Recognition of PilT by a helical minibinder

The target, twitching motility protein PilT from Eubacteriales (possibly a single domain of it): MVRVIMDDTGSGKTKQLIDLANAAVQTEHGNVICIEPKKELTYDIDYNIRLIATNEYTLPSYEVFQGFLSGIYAGNYDITHIFIDNLTKIIRCDEEEQVERFLDWLDAFSERNRIKFTITMSAKAHLAADGIKKYT

The starting binder, 74 residues long: QTARELIEELERLLEELKEAGGGDEIAFMISFLIEAYRKKKADSKRFRKALRRKIENARETLEELREERRRRSQ

Folding the sequences together gives this model.
């Protein structure tokens, strides 16, 4: 399952994602990972969650990010949930077709490997198309 | 307020969101936390803070949805 959150309320999507991750790590029978652009959430996140800051790596495209995610899985078969904060800041590309292709790939990856994905991204008009909206 | 009381409020807000016909994102997050509570009955300070945050967000979303409905009925 892939779920996208594009909420633009004043409460902030990052805080809301972290609330879900902290709940998931307490109830799921496996490892929980949180991926963020820059390491800023250490004090808000449960210490049992593996936090990965992508600014420590070179991730220039969604295709490279697919390889990154595949490598994470290859190293740890016990992952049940991956939370991704601010996807379009991790990969600095918000073109609808590229985002949709990535999400479709991720959905297949999720089903194949039994990993849930919960993702935040900026609410923008061009990202509200049906191909992305189906994941909200 | 206990986590149980906060969860009961979230259950009420979830029904109101369904009746209002919107707020799919906050409804998802609320449902996620409700199911987590049903599985483990957590009542930590961190968990209660997460629940209060969702209550606030849900109330804001409901207000927006009801305002939009009033404008459409003019």

The site combined target strand residues (R3, I5, H81), a helical face running from K15 to T27, and neighbouring loops. The binder's second helix laid F28, M29, F32 and L33 across a largely hydrophobic patch around target I5 and L20, while its third helix offered R46, R53 and K54 to target D46 and D19. All structures and binding effects described here came from computation, not measurement. Each mutant was made from, and compared with, the best design so far, called the baseline. Residues belong to the binder unless marked as the target's.

1. As far as predicted binding went, D24K/F28Y/A42V was severely detrimental. The backbone of D24 had hydrogen-bonded to target R3, F28 had rested on target R3 and I5, and loop residue A42 had made no steady contact. The mutant could not be placed reliably, and no single edit could be blamed.

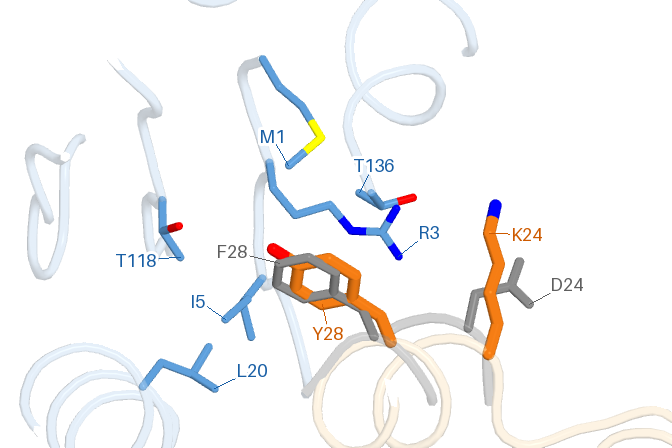
F28Y and D24K near target R3, I5 and L20, with old side chains gray, new ones orange and target residues blue. Throughout, dashed lines are the polar contacts of just the one model drawn; only those that persist from model to model count as bonds in the text.

2. Carrying A42V alone, the binder was impaired in predicted binding. The larger valine reached target Q26, while F47 gained contact with target A23 and R53 settled against target D19. These added contacts did not explain the loss.

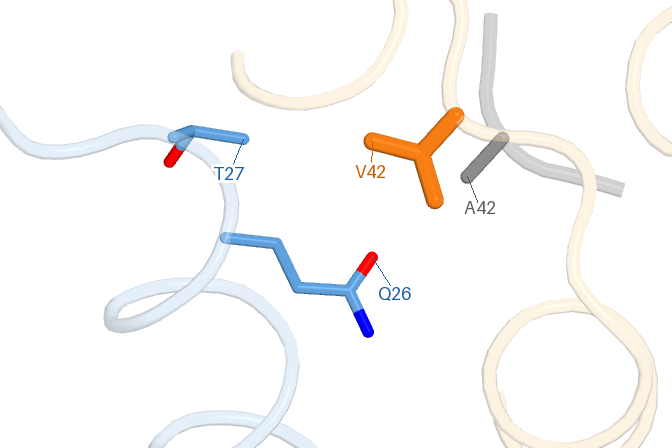
A42V beside target Q26 and T27.

3. After E25N/L33T, the binder showed a large loss in computed affinity and had no dependable pose. In the second helix, E25 had lain along target I5, M6 and D7, hydrogen-bonding to the backbone of the last two, and L33 had covered target L20. Shortening both side chains may have removed too much support at once.

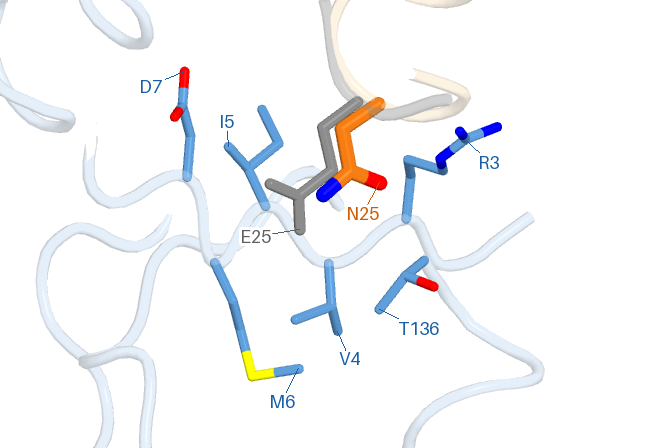
E25N, laid onto the baseline's pose, near target I5, M6 and D7.

4. In comparison to the baseline, the binder carrying F28Y/F32M showed a steep loss of predicted affinity. F28 had met target R3 and I5, and F32 had sat among target L20, A24 and H81. One ring gained a polar hydroxyl and the other gave way to a flexible chain, and the resulting pose was uncertain.

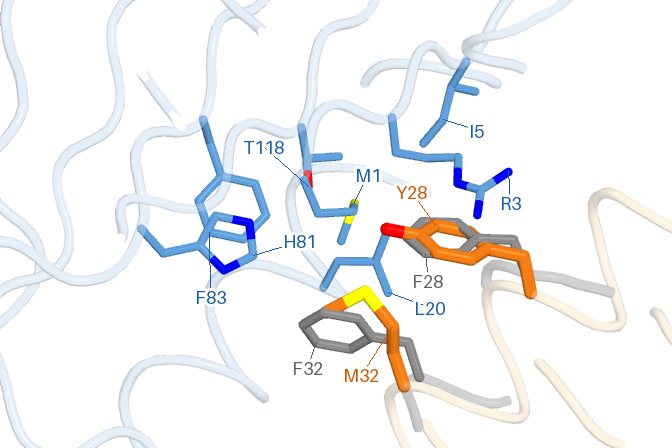
F28Y and F32M with target R3, I5, L20 and H81.

5. I26M yielded a binder predicted to be about equivalent to the baseline, and was not kept. I26, in the second helix, had made no steady contact, and methionine only grazed target D7 and Q16. E25 gained contact with target T136, while K54 lost target Q16 and its salt bridge to target D19, changes that may have offset each other.

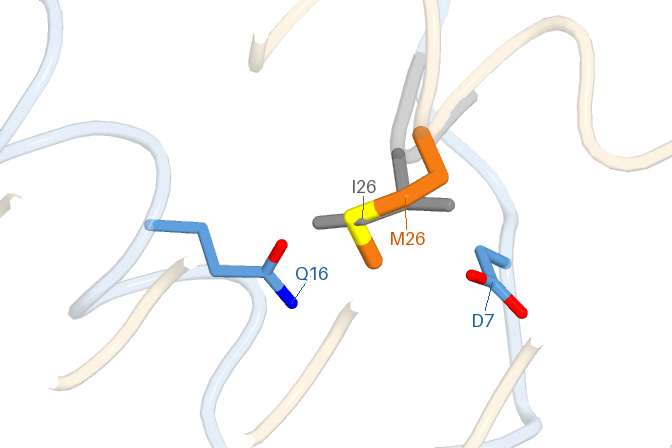
I26M near target D7 and Q16.

6. The K54I mutant was set against the baseline, and its predicted binding was far inferior. K54 had leaned on target Q16 and formed a salt bridge with target D19. Isoleucine could not supply that charge, which may be why no credible pose emerged in this background.

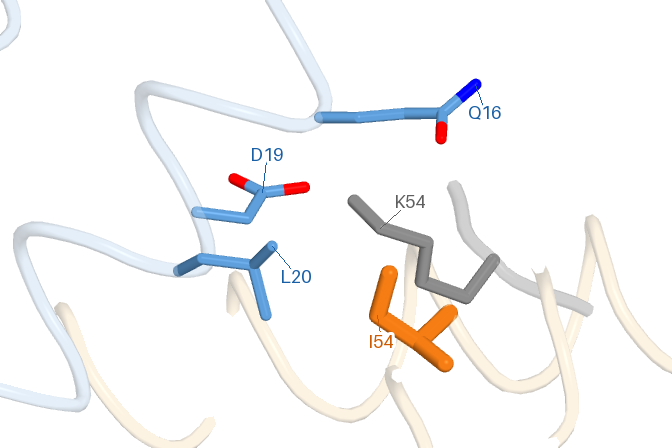
K54I facing target Q16, D19 and L20.

7. For predicted binding, E25N/K54I was beneficial, and it became the baseline. N25 kept the contact with target I5 and the hydrogen bond to the backbone of target M6, while shedding a negative charge that had lain close to target D7. I54 rested against target D19 without a salt bridge. The pose shifted: F28 reached target M1, F32 target K116 and L33 target A23, while M29 left target I5, F32 left target A24 and R46 left target N22. Relief of charge repulsion plausibly helped, but both edits had appeared in losing mutants, so the gain seemed to depend on their combination.

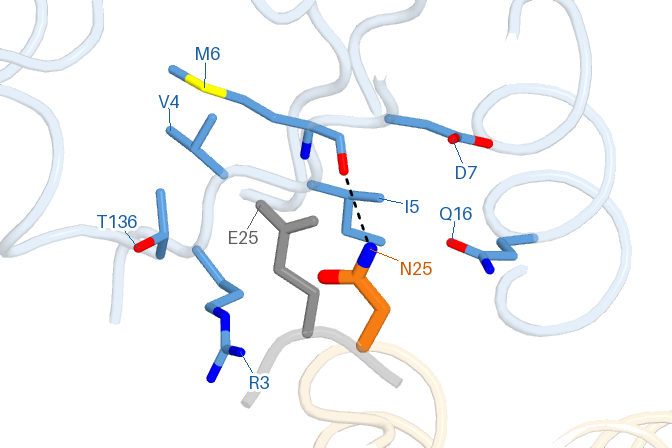
E25N beside target I5, M6 and D7.

8. Carrying D24K, the binder was improved in predicted binding, and the edit was carried forward. In the shifted pose, D24 had only brushed target R3. The longer lysine lay against target T136 and formed hydrogen bonds with it, including to its backbone. Since this residue ends the target chain shown, a positive side chain may also have suited the terminal carboxylate.

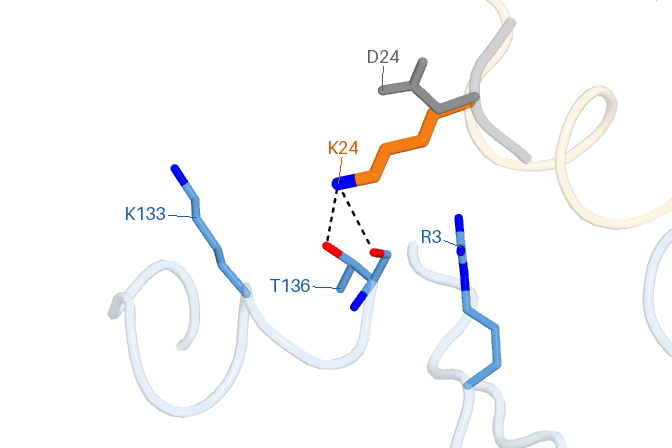
D24K with target R3, K133 and T136.

9. After M29V/K39N, the binder showed a large loss in expected affinity and could not be docked with confidence. M29 had extended over target Q16 and L20, whereas K39 had scarcely met target H29. A short, branched valine probably could not match the reach of methionine, although the edits were not separated.

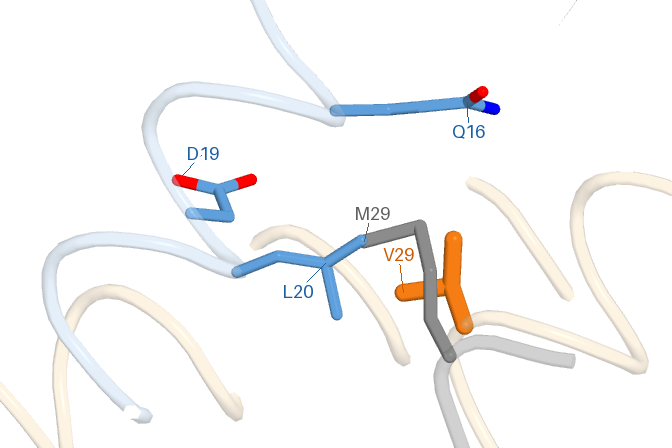
M29V opposite target Q16, D19 and L20.

10. Relative to the baseline, the binder carrying K40E/E64R showed a heavy loss of computed affinity, with no settled pose. Loop residue K40 had lain against target T27 and H29 and hydrogen-bonded to the backbone of target E28. E64, in the third helix, had made no steady contact. Reversing a charge beside an acidic target residue was the likelier cause, though not a proven one.

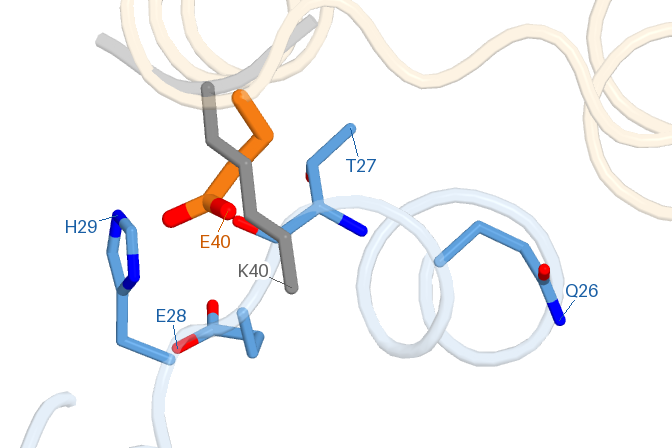
K40E, laid onto the baseline's pose, near target T27, E28 and H29.

11. F28Y, applied alone, yielded a binder predicted to be looser. F28 had touched target M1, R3 and L20, and tyrosine kept the first two but lost the leucine. The added hydroxyl seemed to keep the ring from seating on the hydrophobic patch.

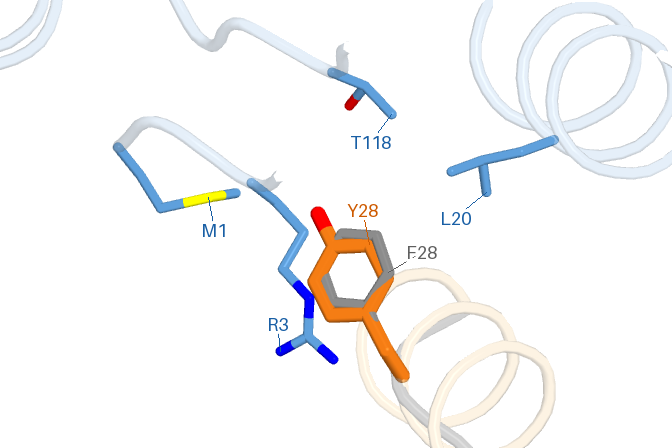
F28Y among target M1, R3 and L20.

12. When the F32M mutant was set against the baseline, its modelled binding was far inferior. F32 had nestled among target M1, L20, H81 and K116, but with methionine the binder found no reliable placement. Hydrophobicity alone was apparently not enough, and the position seemed to need a broad, rigid ring.

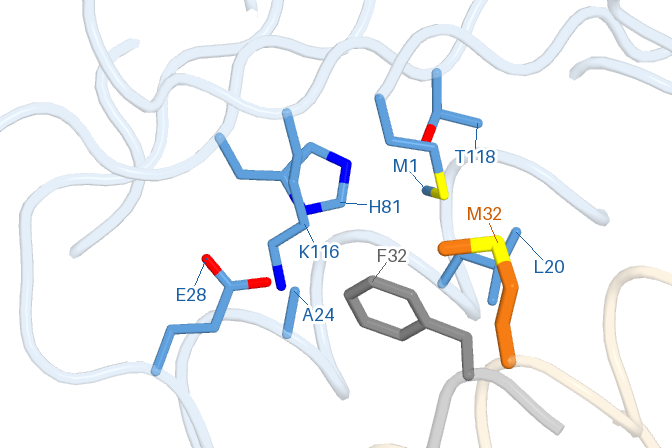
F32M among target M1, L20, H81 and K116.

13. In terms of predicted binding, N25Q/I54R was strongly detrimental. Q25 preserved the contacts with target I5 and M6 and added a hydrogen bond to target Q16, and R54 restored a salt bridge to target D19. The pose shifted, however. F32, R46 and A50 gained contacts, while K24 lost a hydrogen bond and its close fit with target T136, and F28 left target M1. The longer side chains may have won local interactions at the expense of the overall fit.

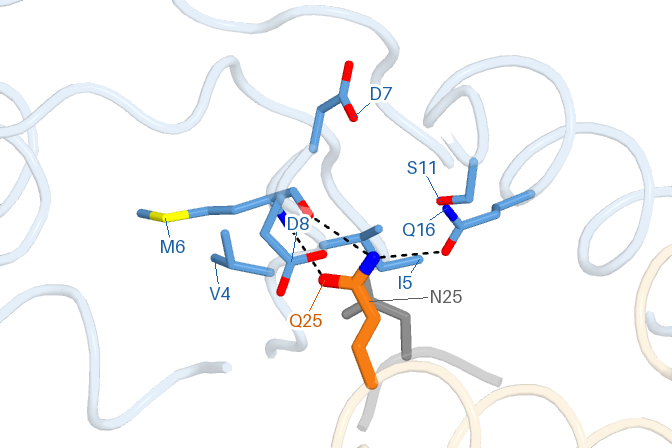
N25Q near target I5, M6 and Q16.

14. Carrying L33T/A36G/A42V, the binder was improved in computed binding and became the baseline. L33 had pressed on target L20 and A23, which threonine only skimmed, and G36, like the alanine before it, lay at the fringe of target T27. V42 turned a glancing contact with target Q26 into a firm one. F32 lost target M1, and K40 lost its hydrogen bond to target E28. Smaller residues on the second helix may have let the loop settle, which would fit the loss seen earlier with A42V alone, but no edit could be credited individually.

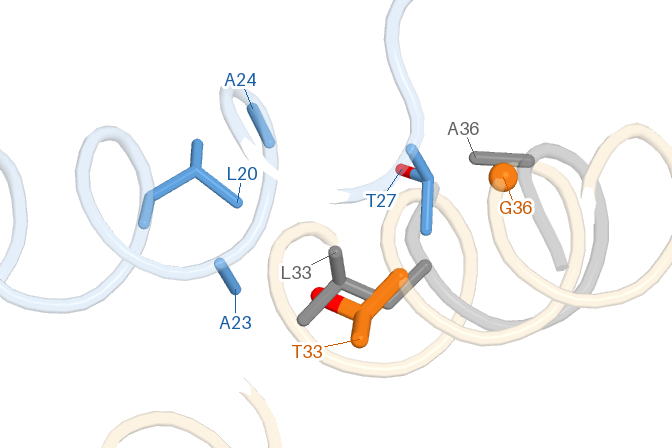
L33T and A36G facing target L20, A23 and T27.

15. After S31E/K39N/R46N, the binder showed approximate parity in predicted affinity, and the baseline stood. Position 31 made no steady contact with either side chain. N39 replaced a faint touch on target H29 with a backbone hydrogen bond. N46 gave up the arginine's salt bridge to target D46 and its contact with target Y47, remaining only loosely near target Q26 and D46. That bridge was either dispensable or compensated for.

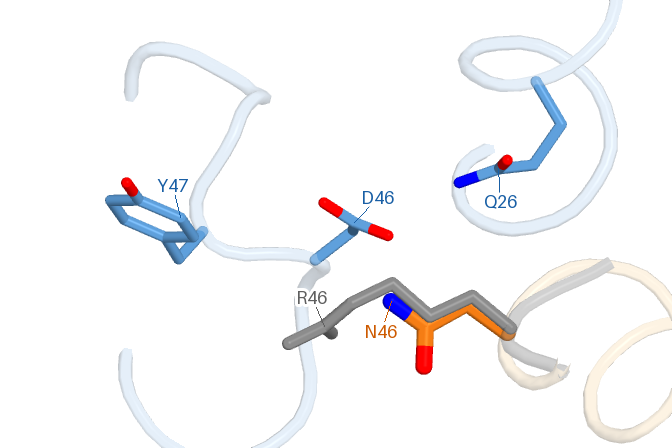
R46N near target Q26, D46 and Y47.

16. Compared with the baseline, the binder carrying N25Q/F28I/K40A showed a large loss of predicted affinity and no trustworthy pose. The edits lengthened the amide that bonded to target M6, removed the ring lying on target M1, R3 and L20, and truncated the lysine resting on target T27 and H29. Any of them could have contributed.

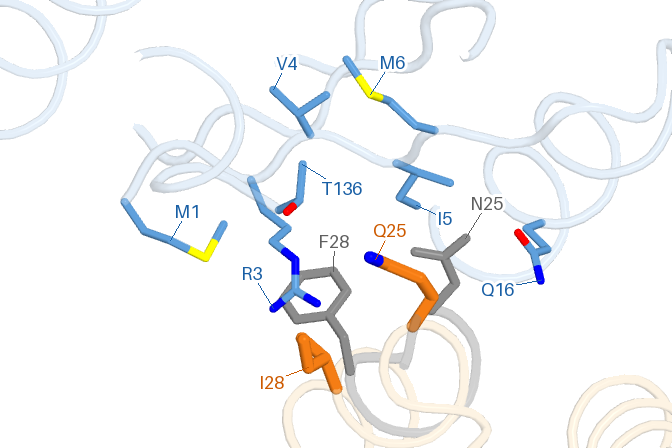
F28I and N25Q, laid onto the baseline's pose, near target M1, R3, I5 and M6.

17. K24P/S44T/F47L yielded a binder predicted to be much looser. In the loop, T44 kept the serine's hydrogen bond to target Q26, and in the third helix L47 met target A23, Q26 and T27 as phenylalanine had. P24 lost target T136 and merely brushed target R3, while R53 moved away from the like charge of target K15. The lost hydrogen bonding at position 24 was the most visible cost, though the smaller L47 may also have mattered.

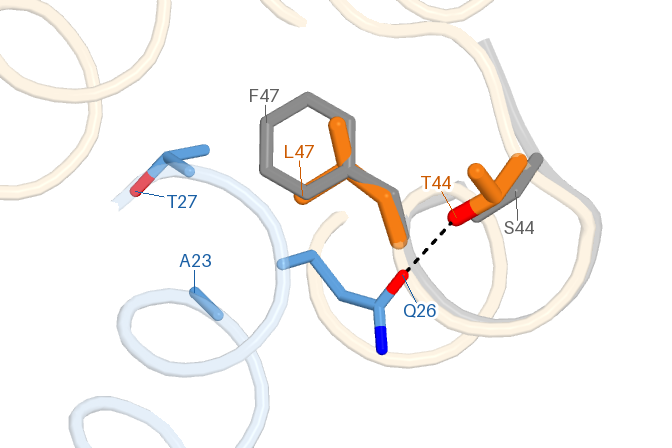
F47L and S44T against target A23, Q26 and T27.

18. Set against the baseline, the F32I/K40I/I54V mutant was far inferior in predicted binding, and its placement was doubtful. F32 had engaged target L20, H81 and K116, K40 target T27 and H29, and I54 target D19. Loss of the ring was a plausible cause, given the result with F32M, but was not isolated here.

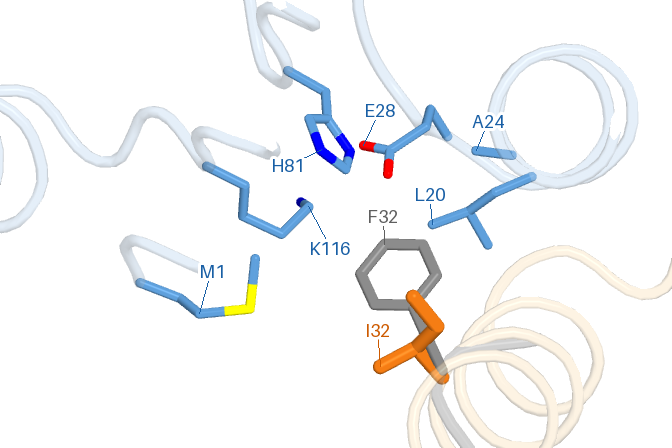
F32I, laid onto the baseline's pose, among target L20, H81 and K116.

The best design was mutant 14, which carried D24K/E25N/L33T/A36G/A42V/K54I relative to the start. It was predicted to bind far better than the starting binder, with a confidently modelled interface.

Its sequence: QTARELIEELERLLEELKEAGGGKNIAFMISFTIEGYRKKKVDSKRFRKALRRIIENARETLEELREERRRRSQ

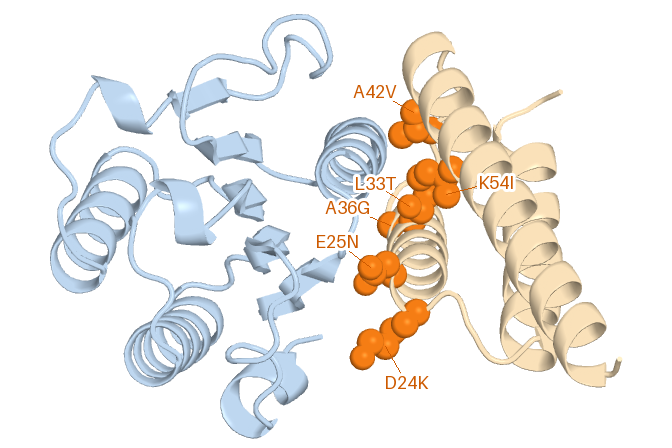
The final complex, with the target pale blue, the binder pale orange and side chains that differ from the start as orange spheres.

The predictions favored a hydrophobic centre over target L20, formed by phenylalanines at 28 and 32 and a long methionine at 29. At one edge they favored a lysine at 24, reaching target T136, and a short, neutral amide at 25, bonding to the backbone of target M6. At the other, the best design engaged target Q26 and T27 through K40, V42, S44 and F47, with small residues at 33 and 36. Target D19 was met by the charge of R53 and the nonpolar surface of I54, the latter favored only once N25 accompanied it.

The predictions disfavored tyrosine at 28 and methionine at 32 even as single edits. Replacing M29, K40 or F47, lengthening N25, or placing proline at 24 also went with large predicted losses, though only in combination with other edits. Additional contacts did not guarantee a gain, and several retained edits had first appeared in losing mutants, so each side chain was best judged together with its neighbours and the pose they produced.